# Substitutions in a nanobody against a YCII-related domain protein

The target was a YCII-related domain-containing protein from Chitinophaga.

Target sequence: MNYGQPHGVLLFFNRGKNWSREDRMAYLAAQTAFYGQLQQQGKVLQTSRLVHEEGLFVSLSISSDTELCTILANDPAIQAEVSQVIHAVPVTF

Starting nanobody, numbered sequentially along the chain: QVQLQESGGGLVQPGGSLRLSCAASGSTSSYSIMGWYRQTPGNQRELVATIVSDGSTKYADSLKGRFTISRENAENTVYLQMNSLKPEDTAIYYCKYLQIRRGGLVYDYWGQGTQVTVSS

This is the structural model for those sequences.
Amino acid sequence: MNYGQPHGVLLFFNRGKNWSREDRMAYLAAQTAFYGQLQQQGKVLQTSRLVHEEGLFVSLSISSDTELCTILANDPAIQAEVSQVIHAVPVTF
Amino acid sequence: QVQLQESGGGLVQPGGSLRLSCAASGSTSSYSIMGWYRQTPGNQRELVATIVSDGSTKYADSLKGRFTISRENAENTVYLQMNSLKPEDTAIYYCKYLQIRRGGLVYDYWGQGTQVTVSS
Repeated sequence: MNYGQPHGVLLFFNRGKNWSREDRMAYLAAQTAFYGQLQQQGKVLQTSRLVHEEGLFVSLSISSDTELCTILANDPAIQAEVSQVIHAVPVTF
Repeated sequence: QVQLQESGGGLVQPGGSLRLSCAASGSTSSYSIMGWYRQTPGNQRELVATIVSDGSTKYADSLKGRFTISRENAENTVYLQMNSLKPEDTAIYYCKYLQIRRGGLVYDYWGQGTQVTVSS
């Protein structure tokens, strides 16, 4: 299954519809750990919380668009609707 | 725009089964994430299951083994088979469609929901 050439993707997150939930910080911490594990695998190049705690930036190195979807489907903050991805910008490095 | 139509909800006795369907129409794409969430009054929507266009799935831990998500790619339709239903499964079930378009824009779409009621 070929989903394209290896490339970079810049992910931008803002708050999701369940942002007001009392346990939101646990999901944000789980999200940080999730991308930290991907960084150990060489799939995340950088993760930054934006100045406002509502935002997150993740720079990915992925092998296909399908891999991007799999990563997003396993993001615990997206699953809990605490975060949502608003841009997934393809880039070259 | 993408429109989502859920169906398959209803009233069922404990231990019974239901199959939910959600058809996506309009400006669908070849790579997307579809899923089911559920919501009870006074609570937030909770994940039930997701499926990626390549067939990869994820389930909420408490539901593993009773619910199965599947996807018919040619029809942009996702199904949720719910077995061994319990009164605690009573909720409105919502279909979600997350679309990543070329150029980087991401869109979340939600259906109107279908009621599942498990009651004797």

All structures and binding outcomes described here were computed, and none came from an experiment.

## Round 1: Ile33Leu and Asp54Ile

In the binder, Ile33 of CDR1 rested against Cys69, Leu72 and Ala73 on a target helix, and Asp54 of CDR2 met target Thr66. With both replaced, computed binding fell sharply, so the starting design remained the parent sequence. The variant could not be placed reliably on the target, leaving no contacts to explain the loss.

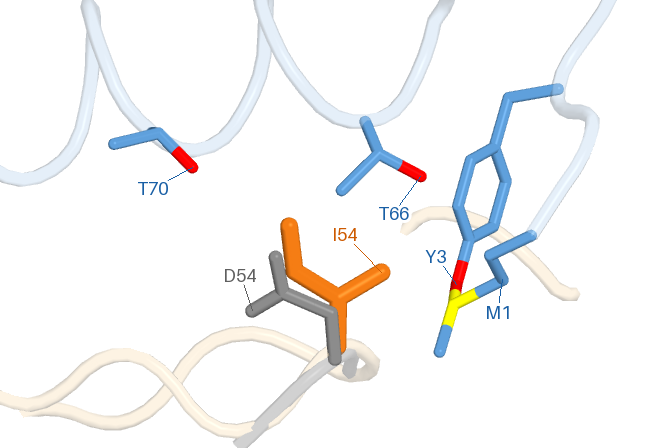
Asp54Ile overlaid on the parent pose, with the old side chain gray, the new one orange, and target Met1, Tyr3, Thr66 and Thr70 blue. Throughout, dashed lines are the polar contacts of just the one model drawn; the text goes by what most predictions agree on, which may be fewer bonds.

## Round 2: Asp54Gln and Val106Gln

Binder Asp54 touched target Thr66, while Val106 of CDR3 lay along target strand residues Val85, Ile86 and His87, pairing its backbone with Ile86. The variant was a far poorer predicted binder and was discarded. No dependable pose emerged. Valine favors extended strands, so losing it may have weakened the pairing.

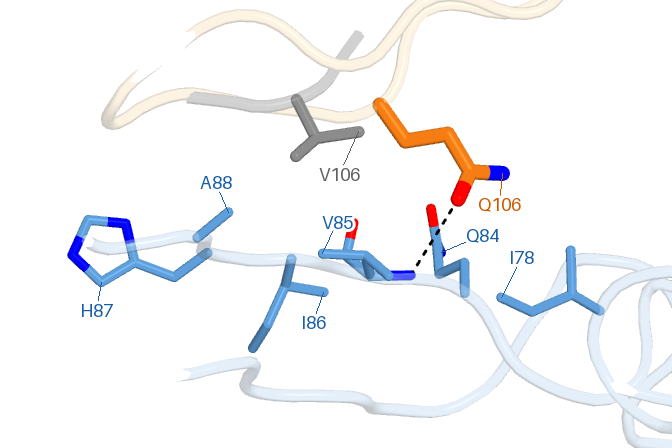
Val106Gln beside target Val85, Ile86 and His87.

## Round 3: Ser56Asp and Gly103Trp

Binder Ser56 of CDR2 only grazed target Thr70, as Gly103 of CDR3 did target Pro90. The predicted effect was negative, and the parent sequence stood. Asp56 remained peripheral, Trp103 found no stable partner, and binder Val106 lost its backbone hydrogen bond to target Ile86. The pair may have disturbed strand pairing while adding nothing in return.

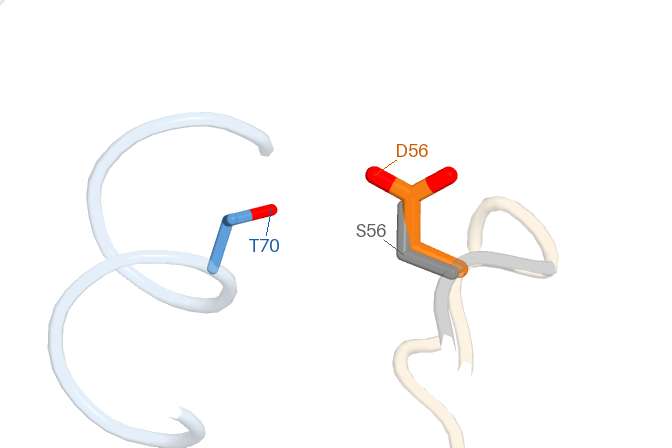
Ser56Asp near target Thr70.

## Round 4: Lys96His and Val106Leu

In CDR3, Lys96 formed a salt bridge with target Glu81, and Val106 paired with the target strand at Ile86. Computed binding dropped steeply, and neither substitution was kept. The new pose was too uncertain to read. Histidine, shorter than lysine and mostly neutral, probably could not sustain the salt bridge, and leucine lacks valine's strand-favoring beta branch.

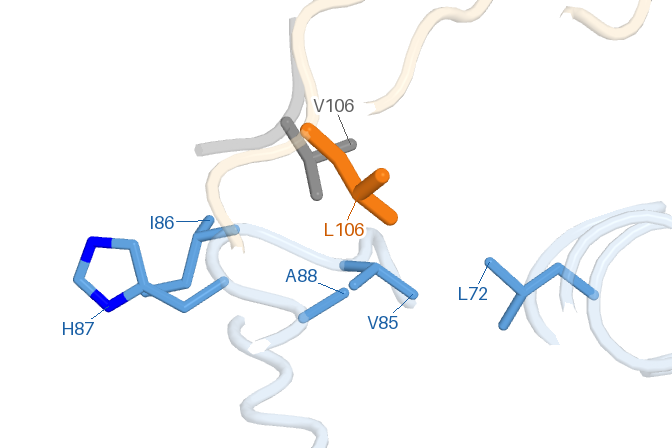
Val106Leu overlaid on the parent pose, with target Leu72, Val85, Ile86 and His87.

## Round 5: Tyr31Ile and Ser32Arg

In CDR1, Tyr31 leaned on target Asp65, and Ser32 brushed target Cys69. The variant was a better predicted binder and became the parent sequence. Ile31 reached both Asp65 and Cys69, whereas Arg32 stayed as marginal as the serine. A compact aliphatic side chain may have fitted the helix better, although the two substitutions were not tested separately.

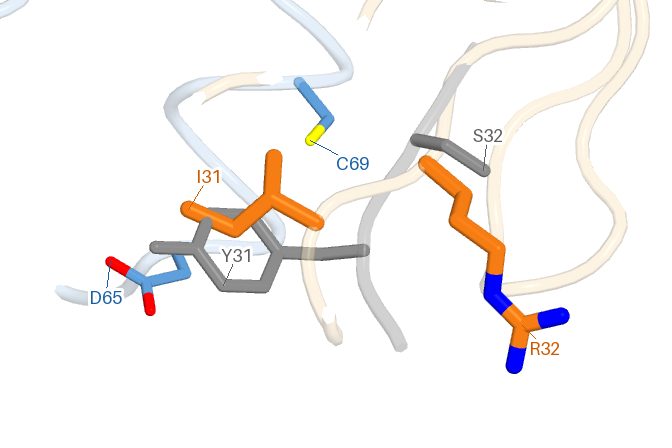
Tyr31Ile and Ser32Arg with target Asp65 and Cys69.

## Round 6: Ile31Leu and Gly103Tyr

Binder Ile31 contacted target Asp65 and Cys69, while Gly103 skirted target Val89 and Pro90. Computed binding was essentially unchanged, and the parent sequence was retained. Leu31 kept both helix contacts, suggesting that either aliphatic isomer could fit. Tyr103 gained a hydrogen bond to target His87 involving backbone atoms, without evident net benefit.

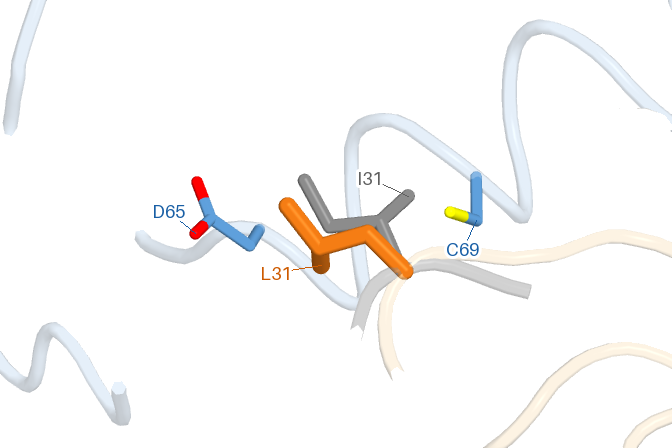
Ile31Leu with target Asp65 and Cys69.

## Round 7: Val52Phe and Leu98Tyr

Val52 of CDR2 sat against target Cys69, and Leu98 of CDR3 just reached target Val85. Computed binding went down, and the pair was dropped. The binder shifted, bringing Phe52 onto target Ala73 and Asn74 and Tyr98 onto Ala73. Binder Arg45 gained a salt bridge to target Glu81, but binder Tyr37 lost its hydrogen bond to that residue. The rings were possibly too bulky for the original fit.

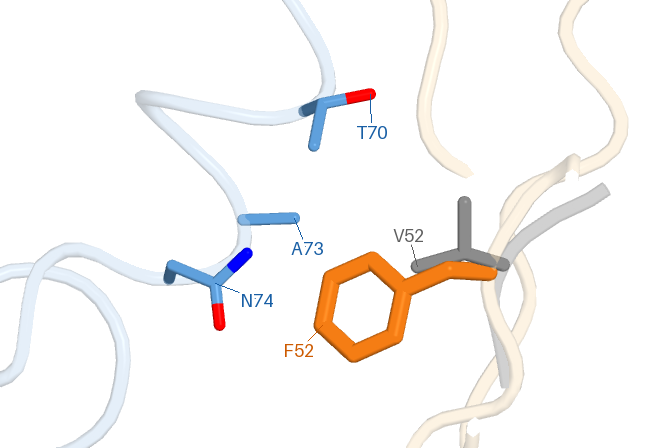
Val52Phe with target Thr70, Ala73 and Asn74, the parent superimposed on the variant.

## Round 8: Val52Ile and Leu98Met

The same binder positions changed again: Val52, against target Cys69, and Leu98, at the fringe of target Val85. The predicted effect was positive, and both substitutions entered the parent sequence. Ile52 still met Cys69, Met98 lightly touched target Leu72 and Ile78, and binder Ile100 lost contact with target Ala88. Subtly better hydrophobic filling was plausible, but the contacts did not clearly explain the gain.

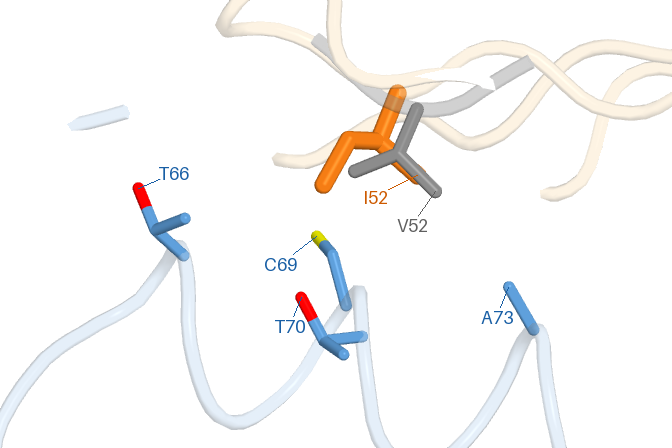
Val52Ile among target Thr66, Cys69, Thr70 and Ala73.

## Round 9: Ile31His and Gly104His

Binder Ile31 lay on target Asp65 and Cys69, and Gly104 of CDR3 shared a backbone hydrogen bond with target Ala88. This variant was a much poorer predicted binder and was set aside. His31 hydrogen-bonded to target Thr66, and His104 to target Asp65 within a broad patch including Val9, Ile62 and Leu68. However, binder Ile52 left target Cys69, and binder Val106 lost its backbone bond to target Ile86. The new contacts apparently could not repay those losses.

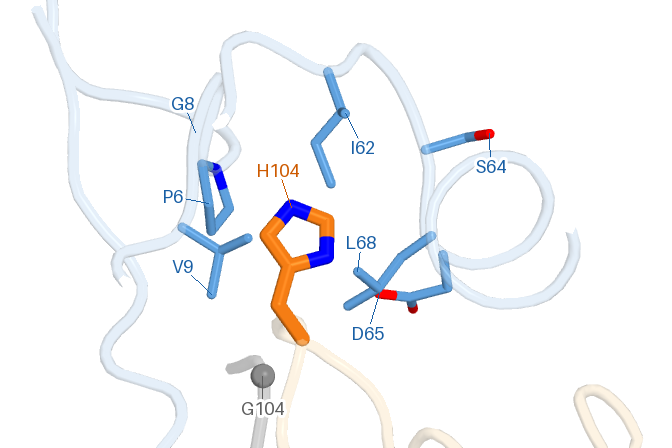
Gly104His with target Val9, Ile62, Asp65 and Leu68, the parent superimposed on the variant.

## Round 10: Gly104Ser and Asp108Gly

In CDR3, Gly104 paired with target Ala88, and Asp108 sat near the similarly charged target Glu81. The predicted effect was strongly negative, leaving the parent sequence in place. No trustworthy pose was obtained. Any relief of charge repulsion may have been outweighed by altered loop geometry, since one glycine was removed and another introduced.

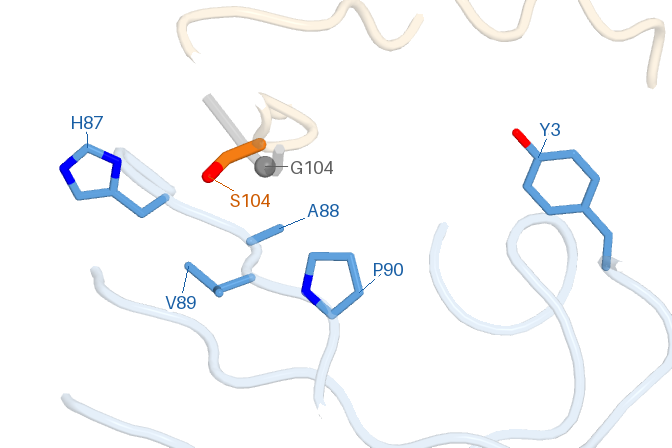
Gly104Ser near target His87, Ala88, Val89 and Pro90.

## Round 11: Ile52Ala and Asp54Thr

In CDR2, Ile52 and Asp54 touched target Cys69 and Thr66, respectively. Computed binding went far down, and the variant was rejected. Its position on the target was uncertain. Alanine may have been too short to reach the helix, though losing Asp54 could equally have been responsible.

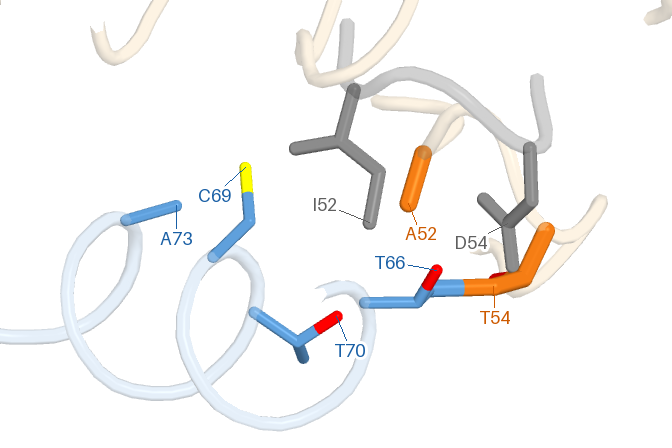
Ile52Ala and Asp54Thr with target Thr66, Cys69, Thr70 and Ala73.

## Round 12: Arg32Lys and Gly104Leu

Binder Arg32 made glancing contact with target Cys69, and Gly104 bonded to the backbone of target Ala88. The result was a far poorer predicted binder, which was not retained. Lys32 behaved like the arginine. Leu104 preserved the Ala88 bond and added contacts with target His87 and Val89, while binder Leu105 came away from His87. These modest changes did not account for so large a decline.

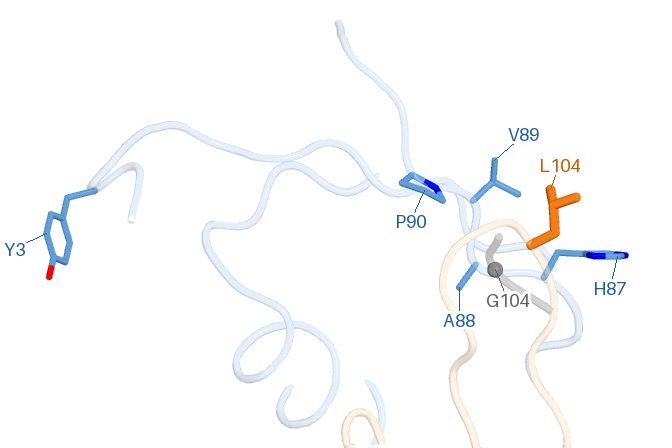
Gly104Leu beside target His87, Ala88 and Val89.

## Round 13: Ser30Pro and Val106Phe

Ser30 of CDR1 had no consistent partner, whereas binder Val106 spanned target Val85 to His87. Computed binding fell heavily, and the parent sequence was kept. Pro30 also found no partner. Phe106 touched target Leu72 and Val85 but lacked the backbone bond to Ile86, and binder Leu105 lost target His87. The ring probably pulled CDR3 out of its strand pairing.

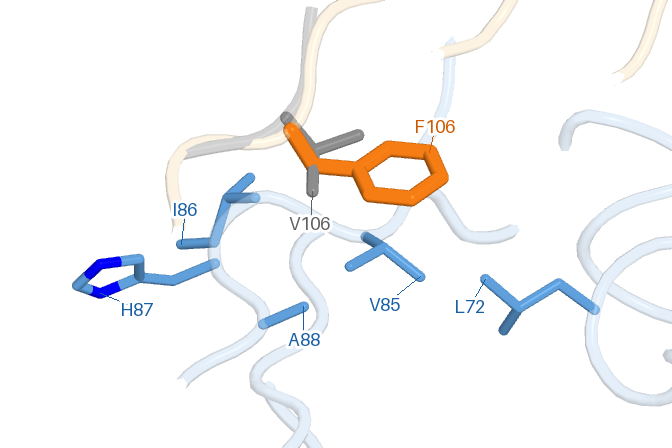
Val106Phe with target Leu72, Val85, Ile86 and His87.

## Round 14: Lys58Ser and Leu105Arg

Lys58 of CDR2 touched and hydrogen-bonded to target Asn74, and Leu105 of CDR3 rested on target His87. Computed binding went up, and this variant became the parent sequence. Ser58 only skimmed target Ala73, Asn74 and Gln79, while Arg105 kept the His87 contact, perhaps through its long aliphatic stem. The contacts left the improvement unexplained.

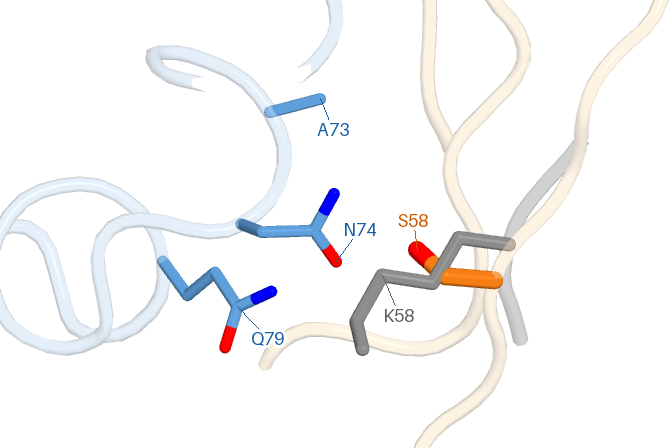
Lys58Ser near target Ala73, Asn74 and Gln79.

## Round 15: Ser30Gly and Asp54Leu

Binder Ser30 made no lasting contact, and Asp54 lay against target Thr66. The predicted effect was severely negative, and neither change was carried forward. No reliable pose was found. A short, charged side chain may have suited position 54 better, although added flexibility from Gly30 could also have contributed.

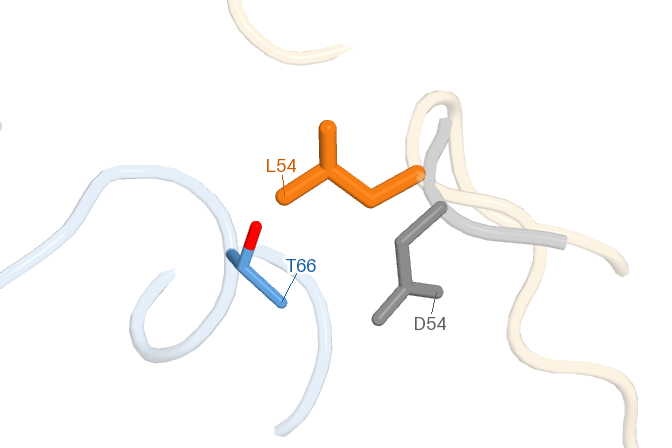
Asp54Leu overlaid on the parent pose, beside target Thr66.

## Round 16: Arg102Tyr and Asp108Leu

In CDR3, Arg102 lacked a stable partner, and Asp108 lay close to the negative charge of target Glu81. The variant was a much poorer predicted binder and was discarded. Tyr102 hydrogen-bonded to target Asp65 and nestled against Val9, Leu68, Ala88 and Pro90, while binder Leu108 met target Ile78 and Glu81. The pose moved, and framework Tyr37 lost its hydrogen bonds to target Gln79 and Glu81, which probably cost more than the new packing supplied.

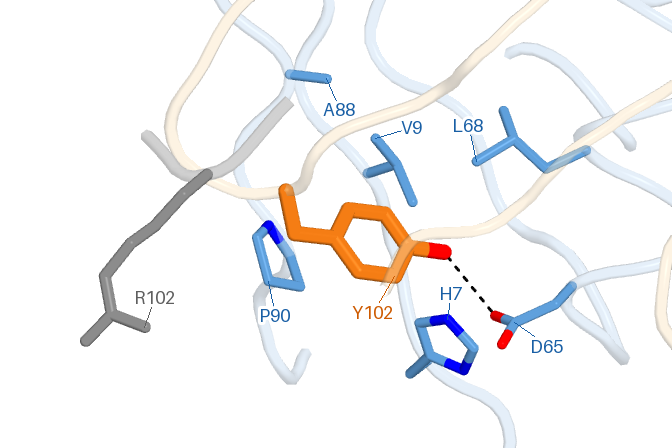
Arg102Tyr with target Val9, Asp65, Leu68 and Pro90, the parent superimposed on the variant.

## Round 17: Ser30Arg and Gly104Asp

Binder Ser30 had no persistent contact, while Gly104 paired with target Ala88. Computed binding declined, and the parent sequence stood. Binder Arg30 and Arg102 both formed salt bridges with target Asp65, but Asp104 lost the Ala88 bond and binder Ile100 left target Leu68. The salt bridges seemingly did not compensate for a less well seated CDR3.

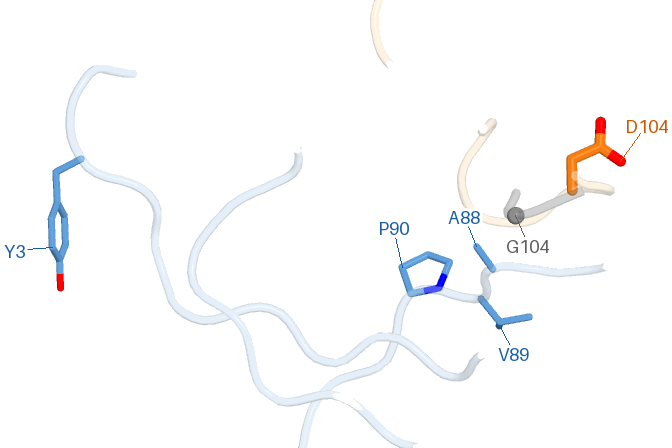
Gly104Asp with target Tyr3, Ala88, Val89 and Pro90.

## The design with Tyr31Ile, Ser32Arg, Val52Ile, Lys58Ser, Leu98Met and Leu105Arg

The best design came from round 14 and also carried the substitutions of rounds 5 and 8. It was a far better predicted binder than the starting nanobody, with a confidently modelled interface.

Final sequence: QVQLQESGGGLVQPGGSLRLSCAASGSTSSIRIMGWYRQTPGNQRELVATIISDGSTSYADSLKGRFTISRENAENTVYLQMNSLKPEDTAIYYCKYMQIRRGGRVYDYWGQGTQVTVSS

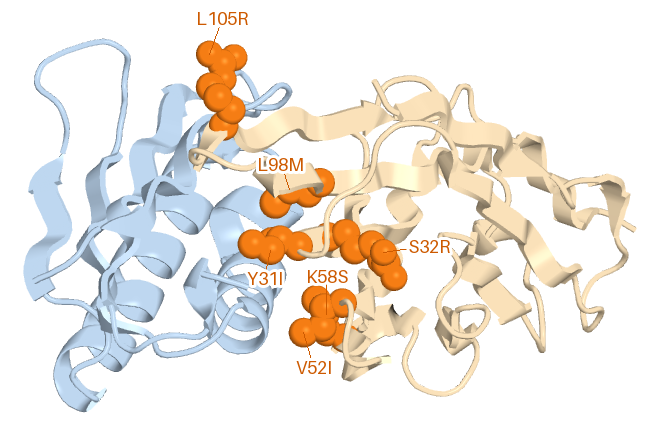
The whole final complex, with the target pale blue, the binder pale orange and the substituted side chains as orange spheres.

## What the predictions favored

Along the target helix from Asp65 to Leu72, the predictions favored medium-sized aliphatic side chains: isoleucine or leucine at binder position 31, and isoleucine at 33 and 52. Binder Met98 bridged target Leu72 and Val85, and binder Ile100 covered target Leu68. Beside target Thr66 they favored keeping Asp54, since every variant replacing it lacked a reliable pose.

At the target strand, they favored backbone pairing from binder Gly104 and Val106 to target Ala88 and Ile86. Every variant altering either binder residue was a poorer predicted binder. Between them, leucine or arginine at position 105 could cover target His87, with arginine preferred in combination with a small serine at binder position 58. Around target Gln79 and Glu81, the favored design retained the hydrogen bonds of binder Tyr37, the positive charge of Lys96, and framework packing from Leu47 and Trp110.

Because substitutions came in pairs, these single-position preferences remained inferences. The predictions disfavored aromatic rings at binder positions 52, 98 and 106, replacement of Asp108 despite its like-charged neighbor, and extra contacts gained at the expense of the strand pairing or the Tyr37 hydrogen bonds.